A proline sits in a loop at one side of the binding site on a bacterial DUF2795 domain-containing protein, with a helix and a second loop completing the surface. This protein is our target, and the binder is a helical minibinder of 74 residues.

The target sequence is: MQNQAGAIAHLKTHQTYPATKVELVAACNNLSDFSDEDKKSFSEKLPEGSYNSAEDVMKALGMQEQPAQPQQPS

The starting binder is: SSREEREQVAAAVAVLRQLSIRELRRFMRELRRQIRQMERQGLAGMSPAGRMRYRIKRRLLRAARRILREKERQ

Folding the sequences together gives this model.
């Protein structure tokens, strides 16, 4: 996924929980700021299930922390 | 608002049409669980935004049943 920061911000600020995969994917697809590739990647990589928090979604997508960088995570 | 509700339902329906029968049935099971939980917590105490979310989930369940029927006929 190319726009990880945008996805994280959306999951944390605009999404309500609990949410199914379908609801999360639909919310992502409705965002005009995401490329078609990012929307497809989100849909394909998110496992089946229900999610209780943004942290659970990020963990499932491998977005829990920034790549190894010297800066504090945002 | 009914426009916002319609947009969210349409986005989710597009996702539902791409699911396998197994994925669609799992979504329906999980969505029913969420709906029952919302009903047990009390609909009267919900904010307007919460009630809209509830209505969207119910509409998605009906759409999923229709889509499932279409897929099973193929």
């Amino acid at each position: 996924m190319q726009n990880q920061a945008g996805a994280i911000a959306h999951l944390k600020t605009h999404q309500t929980y609990p949410a199914t995969k379908v609801e999360l994917v639909a919310a992502c697809n409705n965002l005009s700021d995401f490329s078609d590739e990012d929307k497809k990647s989100f849909s394909e990589k998110l496992p089946e299930g229900s999610y209780n928090s943004a942290e659970d979604v990020m963990k499932a997508l491998g977005m829990q922390e920034q790549p190894a960088q010297p800066q504090q995570p945002s | 608002s009914s426009r916002e509700e319609r947009e969210q339902v349409a986005a989710a329906v597009a996702v539902l049409r791409q699911l396998s029968i197994r994925e669609l049935r799992r979504f329906m099971r999980e969505l029913r669980r969420q709906i029952r939980q919302m009903e047990r917590q009390g609909l009267a105490g919900m904010s307007p935004a919460g009630r809209m979310r509830y209505r969207i989930k119910r509409r998605l369940l009906r759409a999923a049943r229709r889509i499932l029927r279409e897929k099973e006929r193929q």

Every structure and every change in binding here is computed, not measured. Each mutant makes one swap in the current lead, meaning the best design so far, which at first is the starting binder.

## Mutant 1: K57R

Q: K57, on the binder's third helix, forms a salt bridge with target E23. Would you keep a swap to arginine or drop it?

A: Either way; predicted binding doesn't shift, and K57 stays. Arginine retains the bridge, rests against target E23 and hydrogen-bonds to the backbone of target P18, while binder V15 loses contact with target A26. The gains and the loss may cancel.

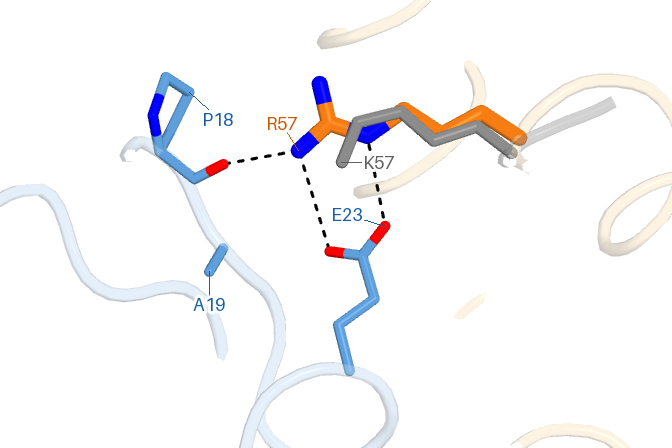
K57R near target P18, A19 and E23, with the old side chain gray, the new one orange and target residues blue. Dashes in these pictures mark polar contacts in a single prediction; only those that persist from model to model count as bonds in the text.

## Mutant 2: R26K

Q: R26, on the binder's second helix, lies against target E48. Should a swap to lysine count as a downgrade from the current lead?

A: No, it is predicted to be a lateral move, so R26 remains. Lysine makes a salt bridge with E48, but both side chains are positive and may suit this acidic neighbor about equally.

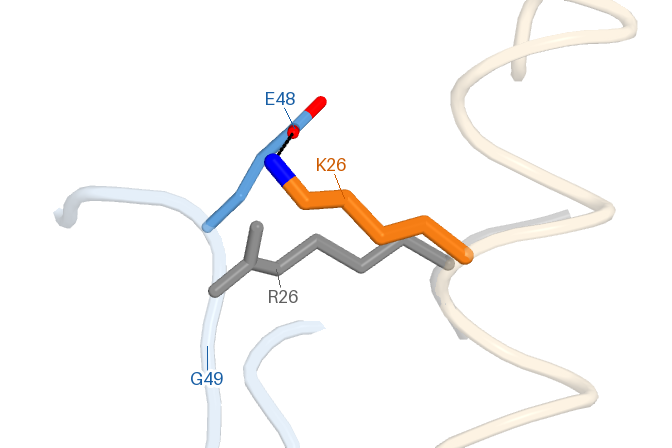
R26K beside target E48 and G49.

## Mutant 3: E30N

Q: E30, one turn along the same binder helix, touches G49 in a target loop. Following E30N, how does the binder compare with the current lead?

A: It is predicted to bind comparably, and the swap is set aside. Asparagine touches both G49 and S50 of the target, and the tie suggests that negative charge is optional here.

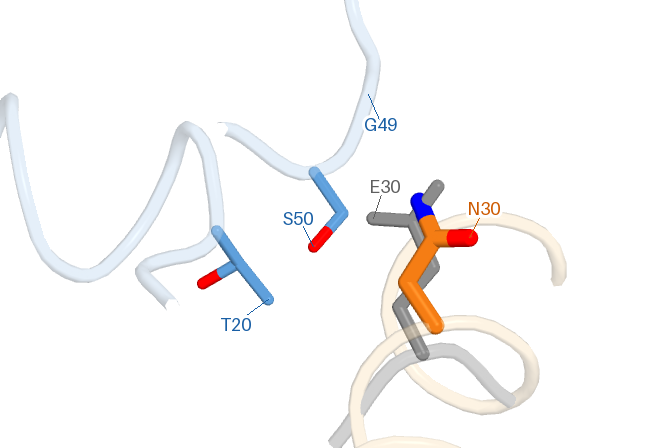
E30N with target T20, G49 and S50.

## Mutant 4: F27K

Q: The ring of F27, on the binder's second helix, rests on target T20 and V22. Would you keep or drop a lysine here?

A: Drop it; predicted binding suffers badly. The mutant cannot be placed reliably on the target, so its contacts are unknown. A plausible cause is the cost of pulling a charge out of water beside the nonpolar V22.

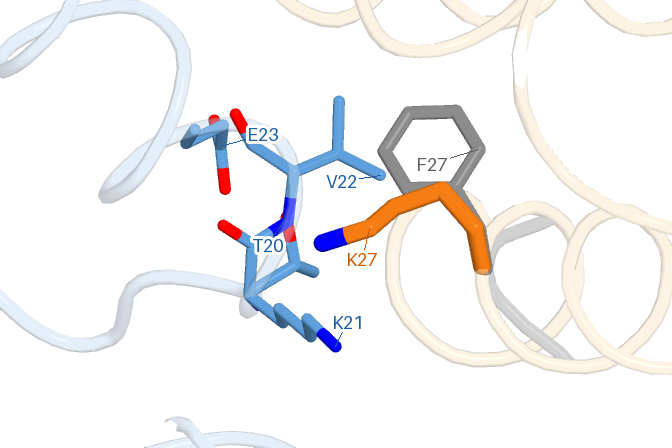
F27K laid onto the earlier design's pose, near target T20, V22 and E23.

## Mutant 5: R53N

Q: R53, on the binder's third helix, leans on T16 in a target loop. Is the shorter, neutral asparagine a downgrade?

A: No, a predicted upgrade, and R53N joins the current lead. Asparagine still touches T16, so the contacts don't explain the gain. Perhaps a compact side chain gives up less freedom of motion on binding.

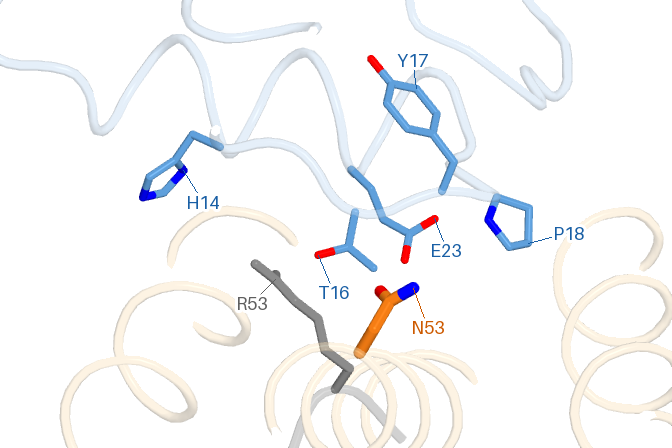
R53N near target T16, Y17 and P18.

## Mutant 6: Q34E

Q: Q34, on the binder's second helix, touches target P18 and A19 and hydrogen-bonds to target S50. After Q34E, how does binding compare with the current lead's?

A: It is predicted to be better, so the swap is carried forward. Glutamate keeps the hydrogen bond and sits against P18 and S50. Its charged end may accept that bond more strongly, enough to outweigh the like charge of nearby target E23.

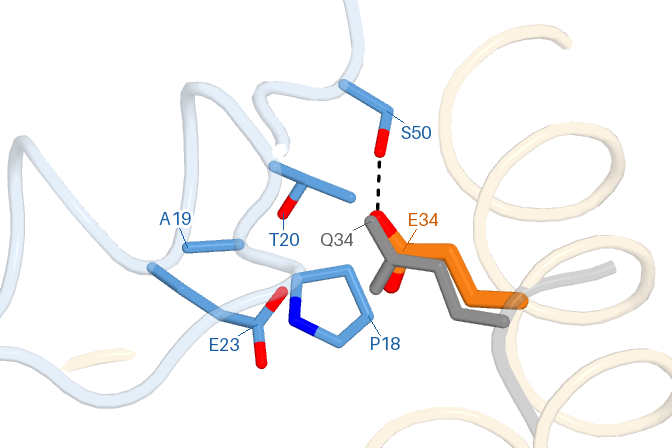
Q34E among target P18, A19, E23 and S50.

## Mutant 7: F27Q

Q: Binder F27 still covers target T20 and V22. Would you keep or drop a swap to glutamine, which is polar but uncharged?

A: Drop it; modelled binding suffers. Glutamine reaches both residues and even adds a hydrogen bond to T20. That bond probably fails to repay the cost of stripping water from an amide next to V22.

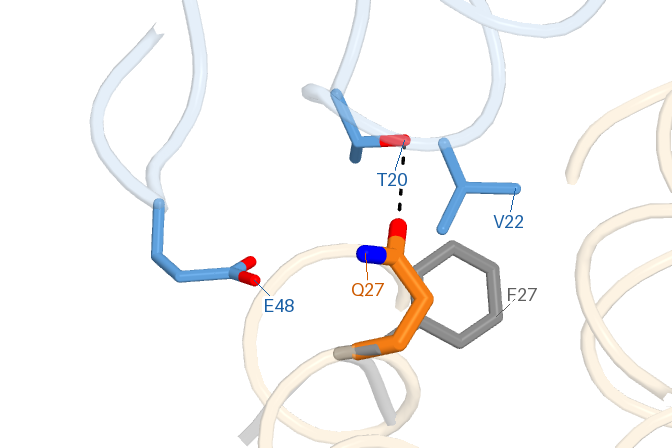
F27Q with target T20, V22 and E48.

## Mutant 8: L31T

Q: L31, on the binder's second helix, only grazes target E23. Should the smaller, more polar threonine be considered a step down?

A: No, it is a predicted step up, and the current lead now carries R53N, Q34E and L31T. Threonine merely brushes target T20, which explains little. The benefit could be indirect, through how the binder's helices settle.

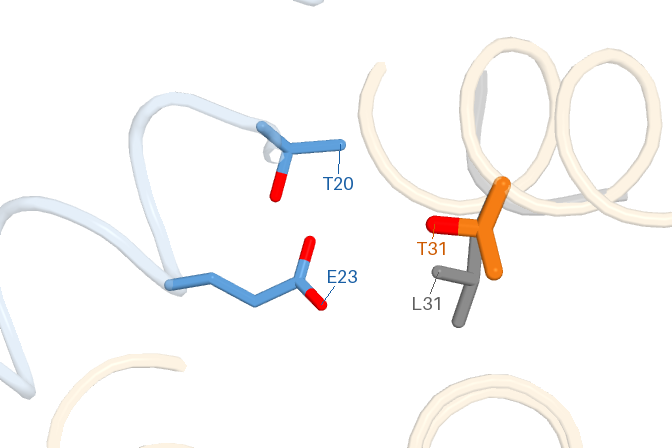
L31T near target T20 and E23.

## Mutant 9: E30T

Q: In the current lead, binder E30 touches target G49 and hydrogen-bonds to its backbone. How does the binder compare following E30T?

A: Its computed binding is comparable, and E30 stays. Threonine gives up the G49 contacts and lies against target S50 instead, suggesting that the backbone bond is dispensable or that the new contact offsets it.

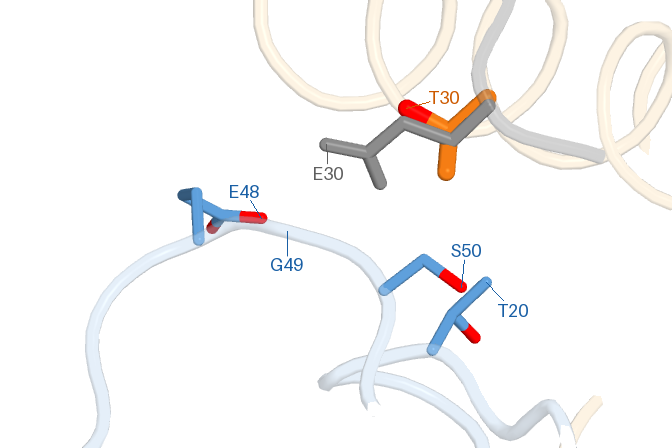
E30T beside target E48, G49 and S50.

## Mutant 10: R26S

Q: Binder R26 extends its long, positive side chain to target E48. Would you keep or drop a mutant with a small serine there?

A: Either way; expected binding hardly moves, and the current lead stands. Serine scarcely reaches E48, so this contact seems to contribute little, despite the pairing of opposite charges.

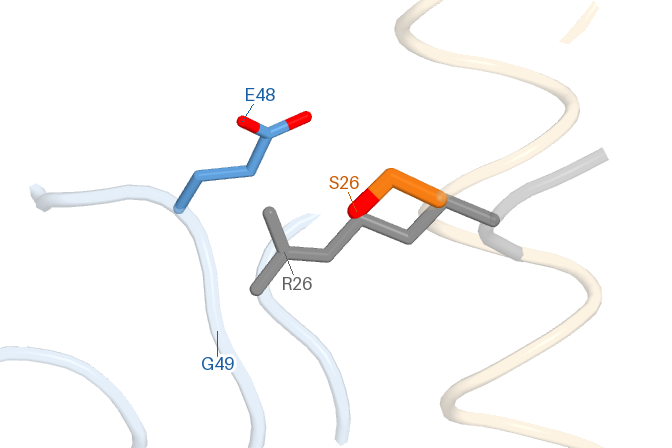
R26S next to target E48 and G49.

## Mutant 11: V15T

Q: V15, on the binder's first helix, nestles against V22, V25 and A26 on the target's helix. Is threonine, with nearly the same shape, a downgrade?

A: Yes, a large predicted downgrade, and it is discarded. Of the three contacts, only V22 remains. Threonine replaces a methyl group with a hydroxyl, which likely finds no partner on this nonpolar patch.

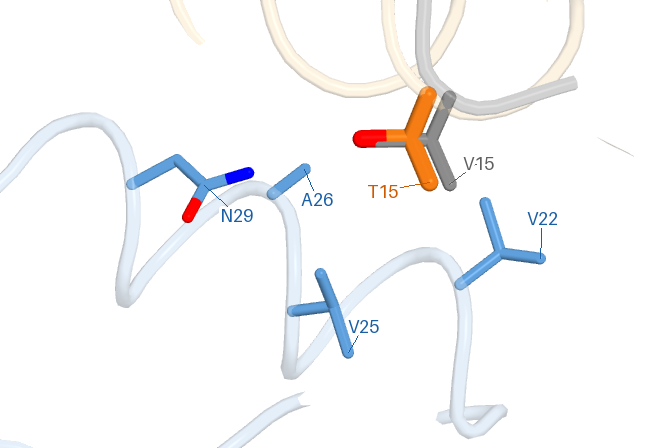
V15T facing target V22, V25, A26 and N29.

## Mutant 12: F27A

Q: Alanine at binder position 27 removes the ring that lies over target T20 and V22. How does this mutant compare with the current lead?

A: It is predicted to bind about as well, though F27 is retained. Alanine makes only glancing contact with V22. The trouble with lysine and glutamine therefore seems to be their polarity more than the missing ring.

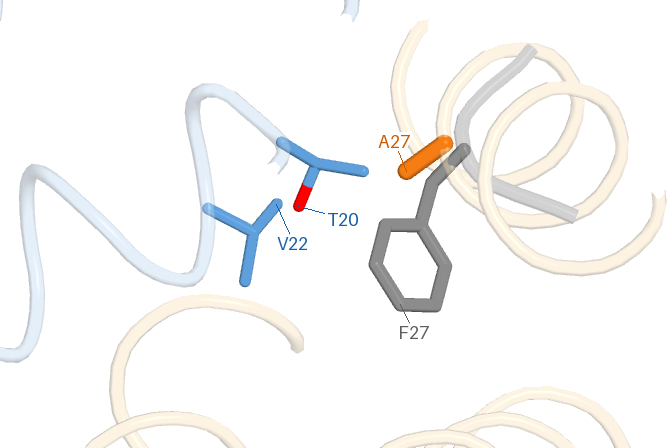
F27A beside target T20 and V22.

## Mutant 13: E30K

Q: Binder E30 meets target G49 and bonds to its backbone. Would you keep or drop lysine, which reverses the charge?

A: Drop it; computed binding falls sharply. Lysine touches G49 without the hydrogen bond, and binder K57 gains contact with target E23. Asparagine and threonine manage without that bond, so the likelier problem is a long, positive side chain, perhaps repelled by binder R26.

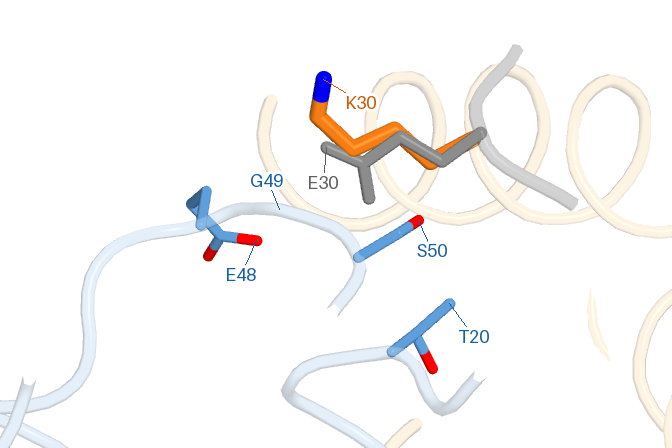
E30K with target T20, E48, G49 and S50.

## Mutant 14: L60M

Q: L60, on the binder's third helix, presses against target E23. Should methionine, also nonpolar, be considered a downgrade?

A: Yes, it is predicted to bind worse, so L60 stays. Methionine touches the same residue, leaving the loss unexplained by contacts. Branched leucine may simply hold its place better than a flexible chain.

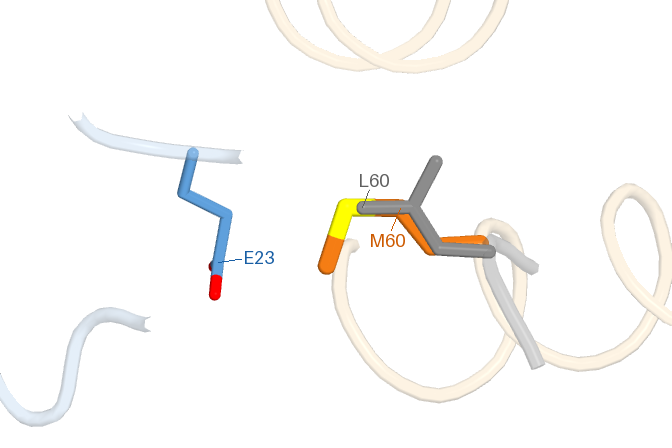
L60M against target E23.

## Mutant 15: K57M

Q: Binder K57 now touches target P18, hydrogen-bonds to its backbone and forms a salt bridge with target E23. With methionine there, how does the binder compare with the current lead?

A: It is predicted to bind far worse and is dropped. No trustworthy bound arrangement emerges. Methionine has similar length but no charged amino group, so the loss of both polar links is the likely cause.

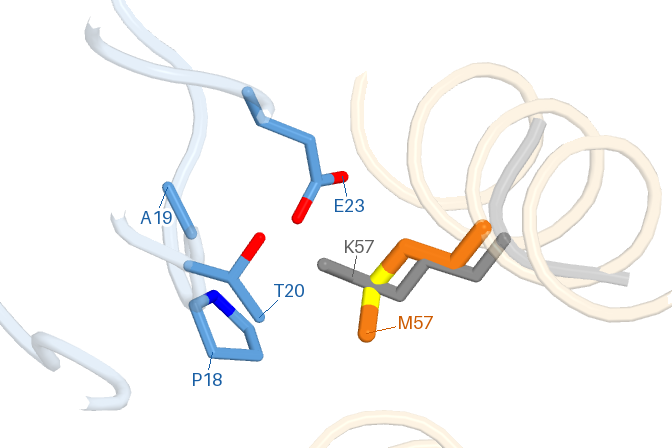
K57M superimposed on the earlier design's pose, near target P18 and E23.

## Mutant 16: L16W

Q: L16, on the binder's first helix, contacts target V22. Would you keep or drop tryptophan, with its broader nonpolar surface?

A: Drop it; predicted binding suffers greatly. The binder's position on the target becomes uncertain, so there are no contacts to read. The double ring may be too bulky for the space beside V22.

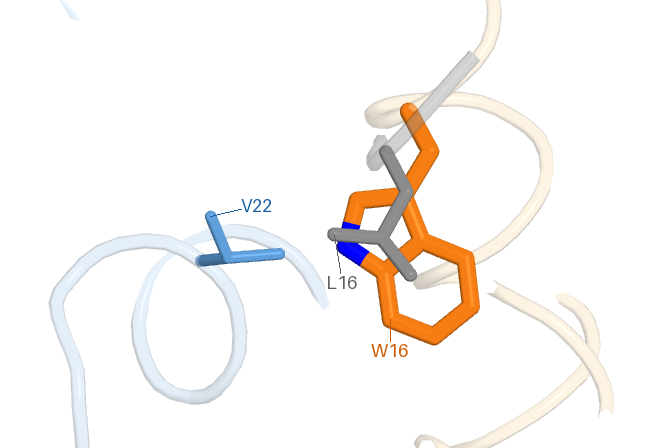
L16W overlaid on the earlier design's pose, beside target V22.

## Mutant 17: K57R

Q: Binder K57 links target P18 and E23, and the current lead has gained three swaps since arginine's first test. Is K57R a downgrade in this setting?

A: Yes, a steep one in the prediction, and lysine stays. Arginine keeps the hydrogen bond and salt bridge but no longer nestles against P18. Binder V15 loses target A26, binder R26 loses target E48, and binder E30 loses its bond to target G49, while the binder's own E23 comes against target E48. The bulkier group may shift the whole interface, which the starting design seems better able to absorb.

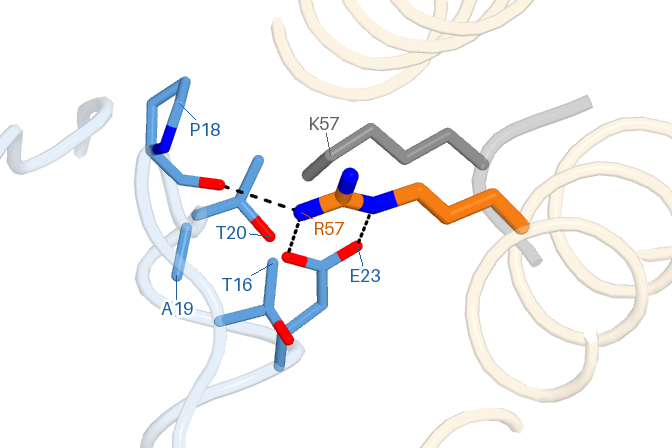
K57R among target T16, P18, T20 and E23.

## Mutant 18: L16I

Q: Binder L16 sits against target V22. Following a swap to its isomer isoleucine, how does binding compare with the current lead's?

A: It is modelled as comparable, and L16 remains. Isoleucine only skims V22, so snug contact here may matter less than avoiding excess bulk.

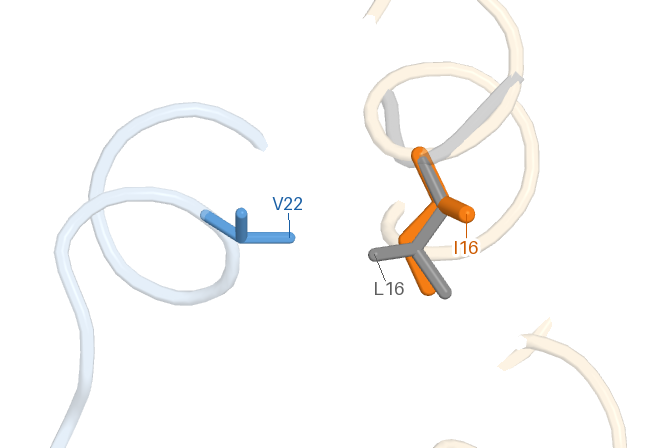
L16I next to target V22.

## Mutant 19: E23Q

Q: The binder's own E23, on its second helix, lies near the like charge of target E48. Would you keep or drop neutral glutamine?

A: Either way; predicted binding stays level, and the swap is not adopted. Glutamine replaces the repulsion with a hydrogen bond to E48, but water may blunt both interactions.

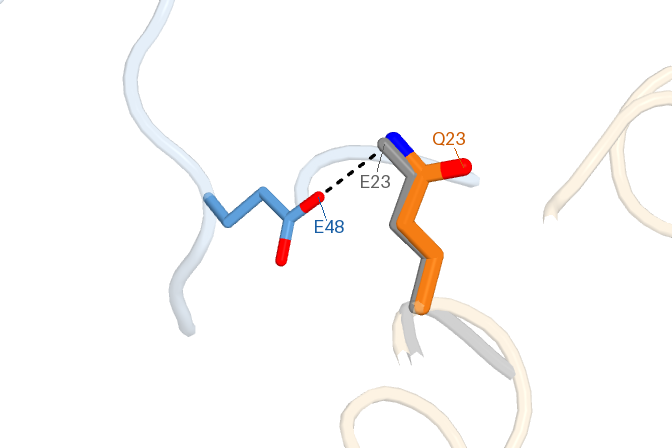
Binder E23Q beside target E48.

## The final design

The best design carries R53N, Q34E and L31T. It is predicted to bind far better than the starting binder, and its interface is modelled with confidence.

Its sequence is: SSREEREQVAAAVAVLRQLSIRELRRFMRETRREIRQMERQGLAGMSPAGRMNYRIKRRLLRAARRILREKERQ

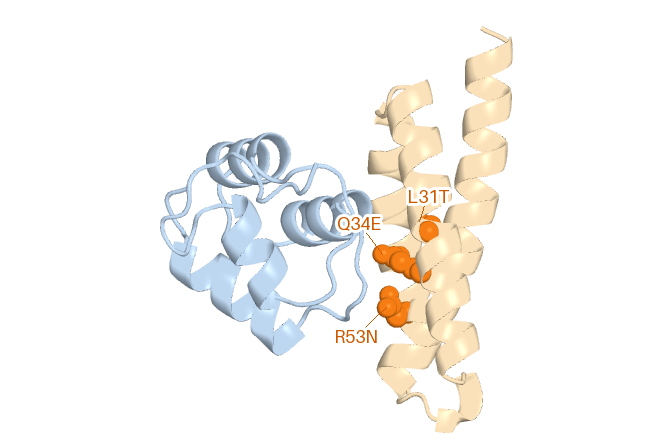
The final complex, with the target pale blue, the binder pale orange and the side chains changed by L31T, Q34E and R53N as orange spheres.

## What this target wants

Against target V22, V25 and A26, the predictions favor nonpolar side chains. Binder position 15 wants valine, with even threonine costing heavily. Position 16 accepts leucine or isoleucine, and position 27 phenylalanine or alanine.

Around target P18 and E23, they favor lysine at binder position 57 to link the two, and leucine over methionine at 60. Glutamate is preferred at 34, bonding to target S50, and asparagine at 53, which in the final model also bonds to the P18 backbone. Binder M38 touches that proline too, though it is untested. Threonine is favored at 31 for reasons that remain unclear.

Binder positions 23 and 26, facing target E48, tolerate the swaps tried, and position 30 accepts glutamate or a small neutral polar residue. The predictions advise against polar groups at 15 and 27, tryptophan's bulk at 16, lysine at 30 and, in the refined interface, replacing K57, even with arginine.